# Fitting a nanobody to a universal stress protein

How does a binder cover a greasy patch while satisfying the charges around it? This site on a universal stress protein poses that problem: isoleucine, proline, methionine and phenylalanine lie among lysines and glutamates, which are costly to bury without partners.

Target sequence: MYNTILVPIDISEDDLTHMVIPYVQAHTALNTAKVHFLTVIPSQPYYSSLGLAYSVEMPKMKEFQHAALSKLDEIVKQFKIPADKIQTHAVTGSPKDQILKLAEMVSADLIIIASHKPDISTYLLGSNAAAVVRHAKCPVLVVR

Starting nanobody sequence: EVQLVESGGGLVQAGGSLRLSCVASGIGARLIYAAWYRQPPGNERDWVATIYADIKMYADSVKGRFTVSRDNAKNTLYLQMNSLEPEDTATYYCWDRLRGIWGQGTLVTVSS

A model of the two together, with the target as the first chain:
């Protein structure tokens, strides 16, 4: 039985969110599990013609993170989980790295992640799910 | 390869309005995480607005006057500019943050 579940949410992809709802609800029906919802604001480095990786800082990044957290708080209401069993997180960085980092920090014993077909062009699709499956230290449920 | 093309610039009187467009083309062209920058004559590029999903952020100098939006069906980013002032005169650039790609720019001139 799972006690600490991590659910990555792409706030730009409502369809991915809707795909995971029934699976998350199935694992939380007894109201015994704590669910951590995570959204990652991408901070992918830019590469110059010289091959140097760099990141252009977006002004007001902290305000942007607060807005993303507020959006996530709204989205997670759809899961109909008691508020004392939920924690929401909004961070910047690489989705695969941040998912694995949080999973370790909260000692997640299950990750539930959506994966779209490769022909849908989002940075949180396919490749992030594959990386999470390869490197997670707990079971991963990939919803397709 | 993805290309960005801005349009909608021109000459406008102070207090007027313009709408800029940035059309993304190419395989996998989606403007999910994109921004507008502007370069006043003889100056560095300044950040104007950013959009990610439904989240929109603006530079203090344009907040309340400019609105960024996106039409996913057309792969188009918009900048609605209202209550234009002479200091808004600049070349406006579209930036795809995920791909690190700039457009070529569209000139906006605001006369007094």
């Amino acid at each position: 039985m799972y006690n600490t579940i991590l659910v990555p949410i792409d706030i730009s992809e409502d369809d991915l969110t809707h795909m995971v709802i029934p699976y998350v609800q199935a694992h939380t029906a007894l109201n015994t599990a704590k669910v951590h919802f995570l959204t990652v604001i991408p901070s992918q480095p830019y590469y110059s013609s010289l091959g140097l990786a760099y990141s252009v800082e977006m002004p007001k990044m902290k305000e942007f993170q607060h807005a993303a957290l507020s959006k996530l708080d709204e989205i997670v209401k759809q899961f109909k989980i008691p508020a004392d069993k939920i924690q929401t997180h909004a961070v910047t960085g690489s989705p695969k790295d941040q998912i694995l980092k949080l999973a370790e920090m909260v000692s997640a014993d299950l990750i539930i992640i959506a994966s779209h077909k490769p022909d849908i062009s989002t940075y949180l699709l396919g490749s992030n799910a594959a990386a999470v499956v390869r490197h997670a230290k707990c079971p991963v449920l990939v919803v397709r | 390869e993805v290309q960005l093309v801005e349009s909608g610039g021109g000459l406008v009187q102070a207090g007027g309005s313009l709408r800029l467009s940035c059309v993304a083309s190419g395989i996998g062209a989606r403007l999910i995480y994109a921004a507008w920058y502007r370069q006043p004559p003889g100056n560095e590029r300044d950040w104007v607005a950013t959009i990610y999903a439904d989240i929109k952020m603006y530079a203090d100098s344009v907040k309340g006057r400019f609105t960024v939006s996106r039409d996913n069906a057309k792969n188009t980013l918009y900048l609605q500019m209202n209550s234009l002032e002479p200091e808004d005169t600049a070349t406006y650039y579209c930036w795809d943050r995920l791909r690190g790609i700039w457009g070529q720019g569209t000139l906006v001139t605001v006369s007094s």

Every structure and binding verdict here comes from computation, and none from measurement. Residues are numbered sequentially along each chain, with no antibody numbering scheme. A script picks the swaps, and each design is made from and compared with the current lead, the best so far.

## Y52S

The binder's Tyr52, in the CDR2 loop, rests against the target's Ile11, Ile41, Pro42 and Phe64 and hydrogen-bonds to its Tyr123. True or false: Y52S weakens predicted binding.

Result: True, and the starting design remains the lead. No reliable bound arrangement emerges, probably because serine is too small and polar to fill the ring's hydrophobic niche.

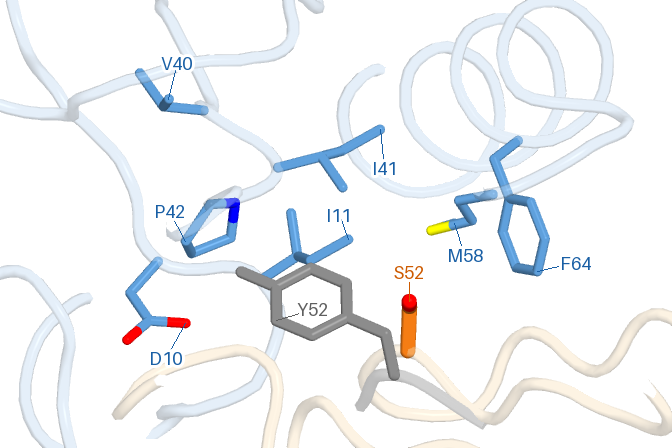
Y52S, with the old side chain gray, the new one orange, and target residues including Ile11, Ile41, Pro42 and Phe64 blue. Each close-up shows one of several predicted models, with close polar atoms joined by dashes; only those that persist from model to model count as bonds in the text.

## K56I

Lys56, in CDR2, has no lasting contact with the target. Is K56I expected to increase affinity?

Result: Yes, an increase is expected, and this becomes the current lead. Ile56 only grazes the target's Phe64, while the binder's Tyr52 gains a hydrogen bond to the target's Val40 backbone. The benefit may be indirect, through how the loop sits.

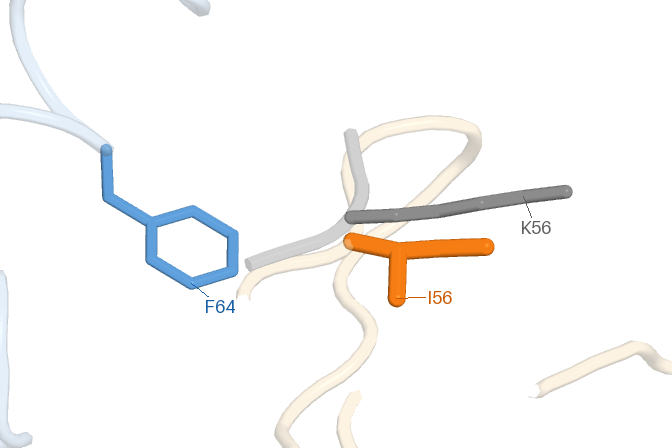
K56I beside the target's Phe64.

## I32T

Ile32, in CDR1, just brushes the target's Ser12. Does I32T affect predicted binding?

Result: It doesn't appear to, so the lead keeps isoleucine. Threonine brushes Ser12 too, suggesting that this light touch needs no strongly hydrophobic side chain.

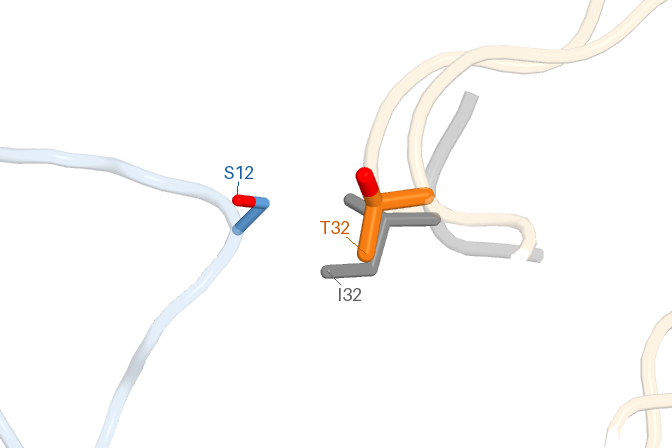
I32T beside the target's Ser12.

## R99T

Arg99, in CDR3, has no regular partner on the target. Which way does predicted affinity move with R99T?

Result: Nowhere; it stays put, as does the lead. Threonine finds no partner either, so the lost charge seems to have contributed little.

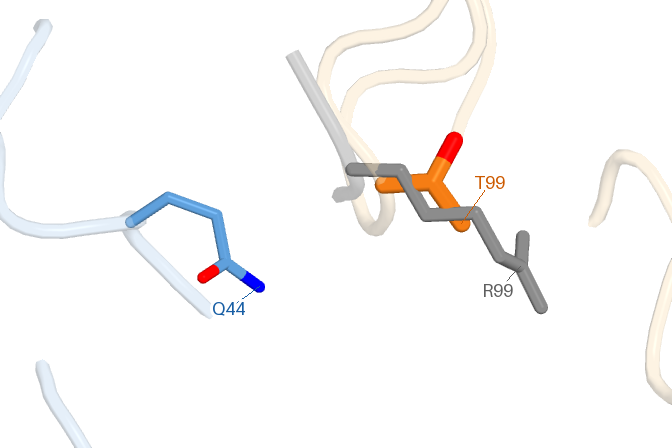
R99T with the target's Gln44.

## Y33R, R97K and G100I

In CDR1, Tyr33 lies against the target's Ile41 and Pro42. In CDR3, Arg97 hydrogen-bonds to the target's Val56 backbone and leans on its Met58, while Gly100 makes no consistent contact. True or false: these swaps together make a weaker predicted binder.

Result: True, far weaker, and they are discarded. The binder has no convincing placement. A charge beside hydrophobic residues, a lost hydrogen bond or a stiffened loop could each be responsible.

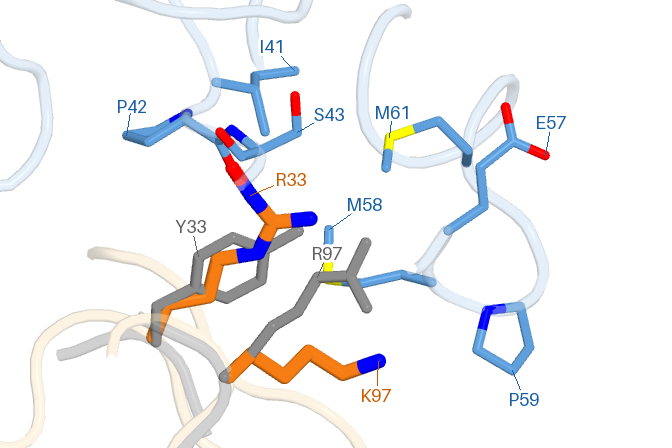
Y33R and R97K with target residues including Ile41, Pro42 and Met58.

## Y52H

In the current lead, Tyr52 touches the target's Ile11, Ile41, Pro42 and Phe64 and bonds to its Val40 backbone. Is Y52H expected to raise affinity?

Result: No; a decrease is expected, and tyrosine stays. The binder shifts, and His52 retains only Phe64. A smaller, more polar ring apparently covers this niche poorly.

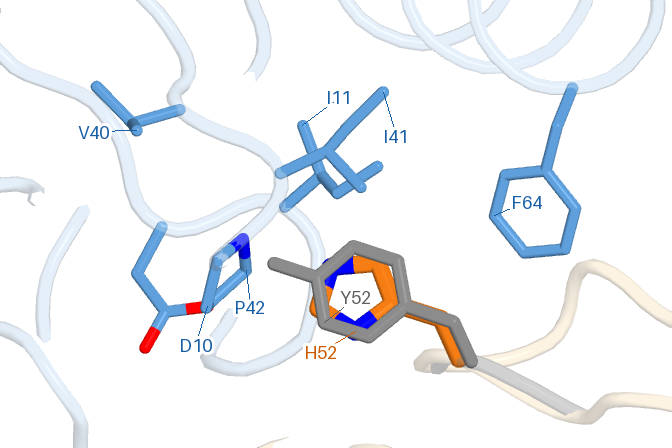
Y52H among target residues including Ile11, Val40, Ile41, Pro42 and Phe64.

## Y52T

Threonine offers a methyl and a hydroxyl where the binder's Tyr52 meets that same hydrophobic cluster. Does Y52T affect modelled binding?

Result: It seems to: binding weakens, and the lead is unchanged. Thr52 reaches the target's Ile41 and Phe64 in a shifted complex. The binder's Tyr33 trades the target's Ile41 for a hydrogen bond to Asp10, and its Tyr37 picks up the target's Val56 and Glu57. These gains apparently cannot replace the large ring.

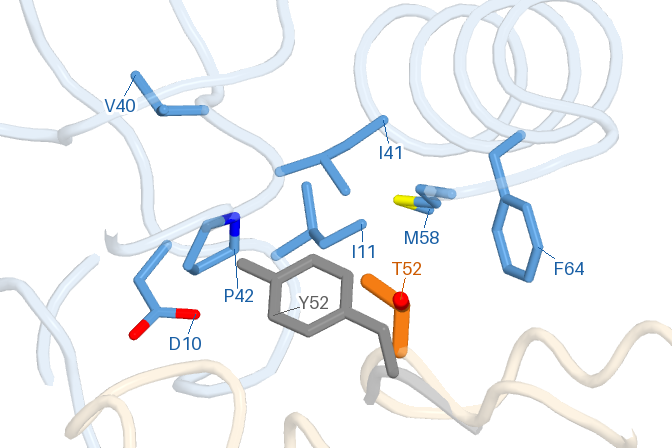
Y52T among target residues including Asp10, Ile41 and Phe64.

## R99K

Lysine preserves the positive charge of the binder's unpartnered Arg99. Which direction does predicted affinity take with R99K?

Result: It holds level, and the swap is not kept. Lys99 also lacks a stable contact. Keeping or removing the charge makes little difference, as suits a position outside the interface.

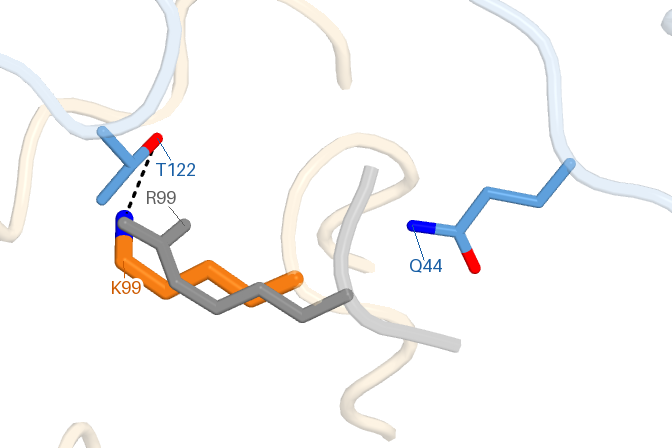
R99K with the target's Gln44 and Thr122.

## I32S, A53Y and R99T

Ala53, in CDR2, nestles against the target's Ile11 and Ser12. The binder's Ile32 skims that serine, and its Arg99 is free. True or false: this trio lowers predicted affinity.

Result: True, by a wide margin, so the lead stands. No dependable complex is found. R99T alone was neutral and position 32 tolerated threonine, which makes crowding by Tyr53 a plausible cause, though it is not isolated.

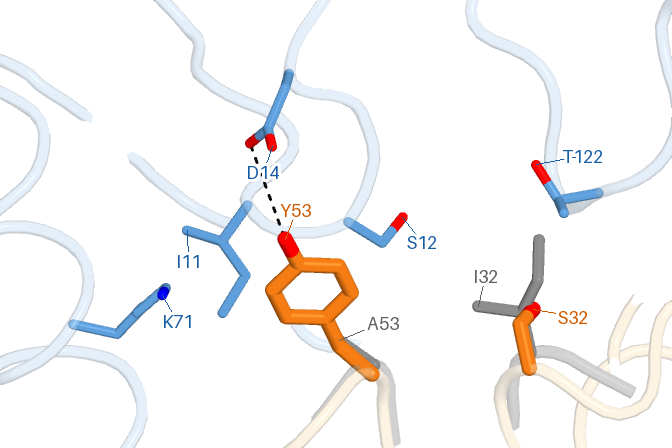
A53Y and I32S with target residues including Ile11 and Ser12.

## Y33L, D54G and I56L

The binder's Tyr33 covers the target's Ile41 and Pro42. In CDR2, Asp54 forms a salt bridge with the target's Lys71, and Ile56 grazes its Phe64. Are these swaps expected to increase affinity?

Result: No; no change is expected, and none is carried forward. Leu33 keeps only Pro42, Gly54 scarcely reaches Lys71, Leu56 loses touch, and the binder's Tyr52 gives up its Val40 bond. New contacts may compensate: the binder's Ala53 backbone bonds to Lys71, and its Tyr37 engages the target's Val56 and Glu57.

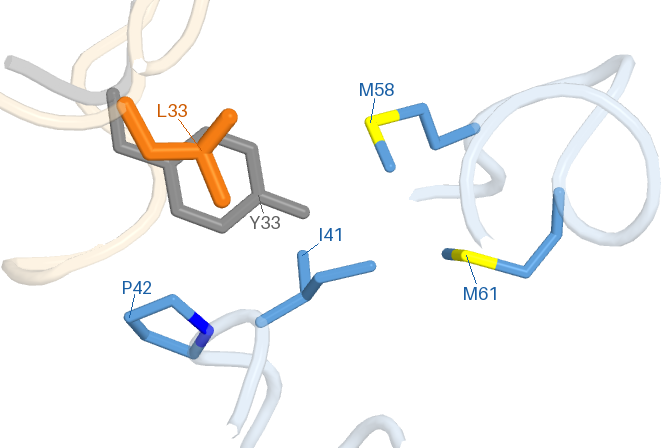
Y33L with the target's Ile41, Pro42, Met58 and Met61.

## A53F, D54N and L98I

The binder's Ala53 sits against the target's Ile11 and Ser12, and Asp54 pairs with the target's Lys71. Leu98, in CDR3, rests on the target's Pro42. Do these swaps affect predicted binding?

Result: They seem to: binding weakens sharply, and the lead is retained. The binder cannot be placed with confidence. A bulky ring at position 53 is again a suspect, especially as the previous design tolerated losing the salt bridge, but the other swaps may contribute.

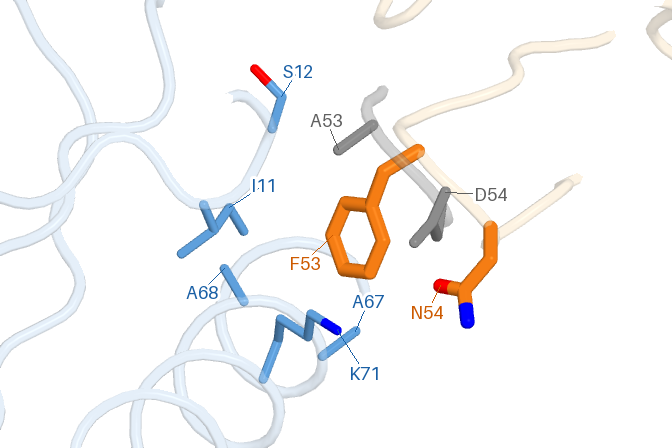
A53F and D54N with target residues including Ile11, Ser12 and Lys71.

## T50F

Thr50, in CDR2, touches the target's Met58 and Phe64. Which way does computed affinity move with T50F?

Result: Downward, so threonine stays. Phe50 meets the same partners, while the binder's Tyr37 gains the target's Val56 and its Tyr52 loses the Val40 bond. These contacts do not clearly explain the drop; the ring may crowd an already filled space.

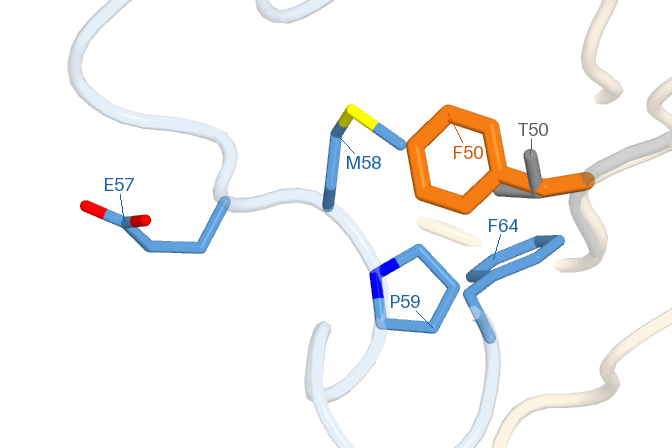
T50F with the target's Glu57, Met58, Pro59 and Phe64.

## I56W, R97Y and L98F

The binder's Ile56 grazes the target's Phe64, Arg97 holds the target's Val56 backbone and Met58, and Leu98 meets the target's Pro42. Is making all three aromatic expected to increase affinity?

Result: Yes, a gain is expected, and this design becomes the current lead. Tyr97 keeps Met58 and makes a backbone hydrogen bond to the target's Tyr46. Phe98 spans the target's Pro42 and Leu124, while Trp56 has no persistent contact.

The binder's framework joins in, with Tyr37 and Trp102 against the target's Val56 and Tyr37 bonding to its Glu57 backbone. This broader coverage may outweigh Tyr52 losing the target's Val40 and Pro42, but no single swap can take the credit.

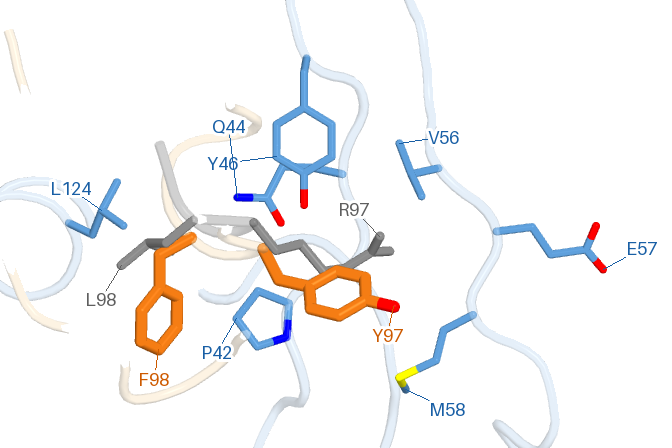
R97Y and L98F with target residues including Pro42, Tyr46, Met58 and Leu124.

## F98L

The binder's Phe98 touches the target's Pro42 and Leu124. Does restoring leucine with F98L affect predicted binding?

Result: It seems to: binding improves, giving a new lead that retains Trp56 and Tyr97. Leu98 touches only Pro42, so the contacts do not explain the gain; perhaps leucine fits with less strain. The previous improvement evidently came despite L98F.

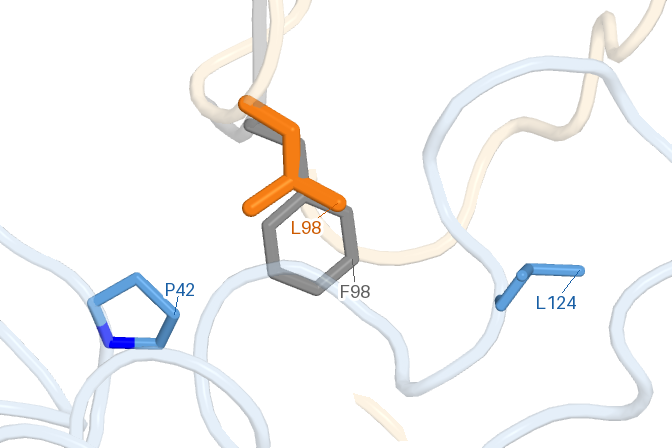
F98L with the target's Pro42 and Leu124.

## R30N, Y52F and I55L

Arg30, in CDR1, forms a salt bridge with the target's Glu13. In CDR2, Tyr52 meets the target's Ile11, Ile41 and Phe64, and Ile55 lies along the target helix at Phe64, Ala67 and Ala68. True or false: these swaps weaken modelled binding.

Result: True, greatly, and they are dropped. The binder shifts, and Asn30 merely skims the target's Thr122. Phe52 leaves Ile11 for the target's Met58 and Met61, while Leu55 adds Ile11. The binder's Tyr33, Tyr58 and Trp95 lose their holds on the target's Ile41, Lys60 and Tyr46, respectively. Losing the salt bridge or the tyrosine hydroxyl might unseat the binder, as might the new branching at position 55.

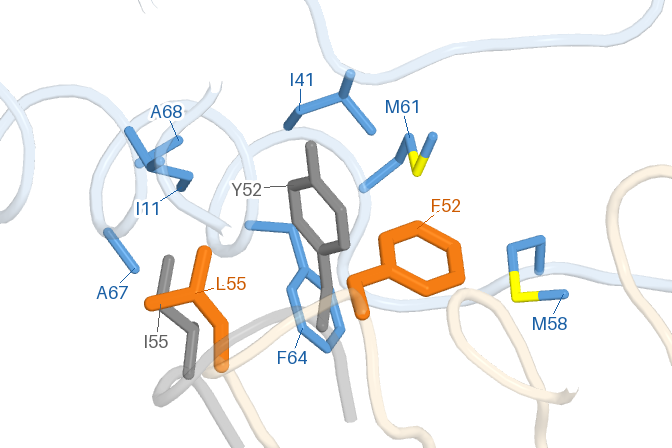
Y52F and I55L with target residues including Ile11, Met58, Met61 and Phe64.

## Y58F

Tyr58, in CDR2, hydrogen-bonds through its backbone to the target's Lys60. Which direction does predicted affinity move with Y58F?

Result: Neither way, and the lead keeps tyrosine. Phe58 makes the same bond, which needs no side-chain hydroxyl.

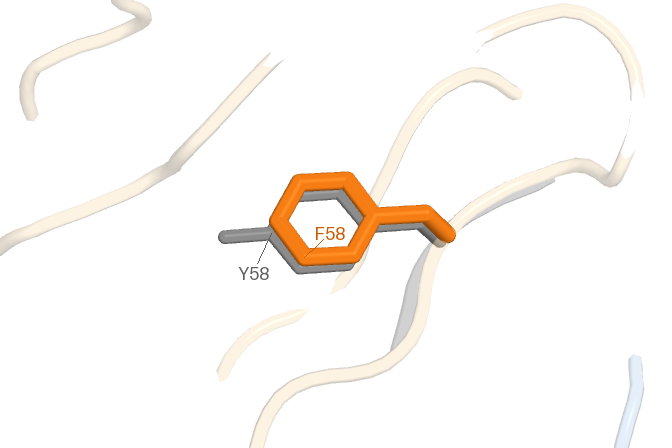
Y58F, with no target residue near enough to be drawn.

## What this target wants

The best design overall is the one produced by F98L. It differs from the start by K56W and R97Y and is predicted to bind far better, with moderate confidence in the modelled interface.

Final sequence: EVQLVESGGGLVQAGGSLRLSCVASGIGARLIYAAWYRQPPGNERDWVATIYADIWMYADSVKGRFTVSRDNAKNTLYLQMNSLEPEDTATYYCWDYLRGIWGQGTLVTVSS

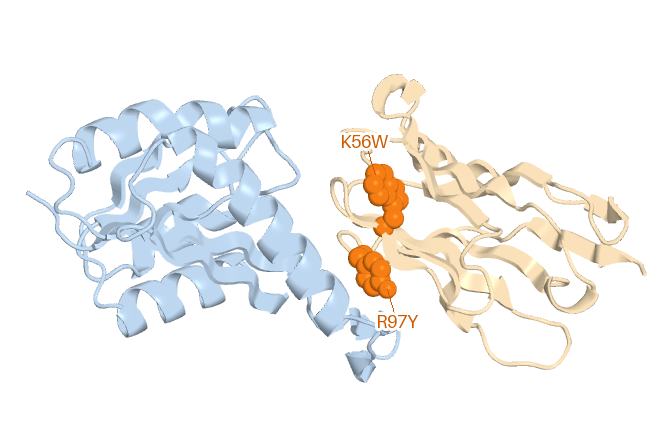
The final complex, with the target pale blue, the binder pale orange, and the changed side chains Trp56 and Tyr97 as orange spheres.

The predictions favor a closely fitted CDR2 over the target's Ile11, Ile41 and Phe64. On the binder, that means tyrosine at 52 and compact threonine at 50, and probably small alanine at 53 and isoleucine at 55, though those two were changed only in combinations. Tyr33 and Leu98 cover the target's Pro42, with leucine preferred to phenylalanine at 98.

They also favor binder Trp56 and Tyr97 together. Position 56 does better as a hydrophobic residue than as lysine, apparently indirectly, while Tyr97 joins Tyr37, Trp95 and Trp102 around the target's Val56. At the rim, the binder's Arg30, Asp54 and Asp60 pair with the target's Glu13, Lys71 and Lys60, although no design tests a bridge alone.

The swaps tried singly at binder positions 32, 58 and 99 make little predicted difference. The changes to avoid are smaller polar residues at 52, a bulky ring at 50 and, probably, any large aromatic at 53.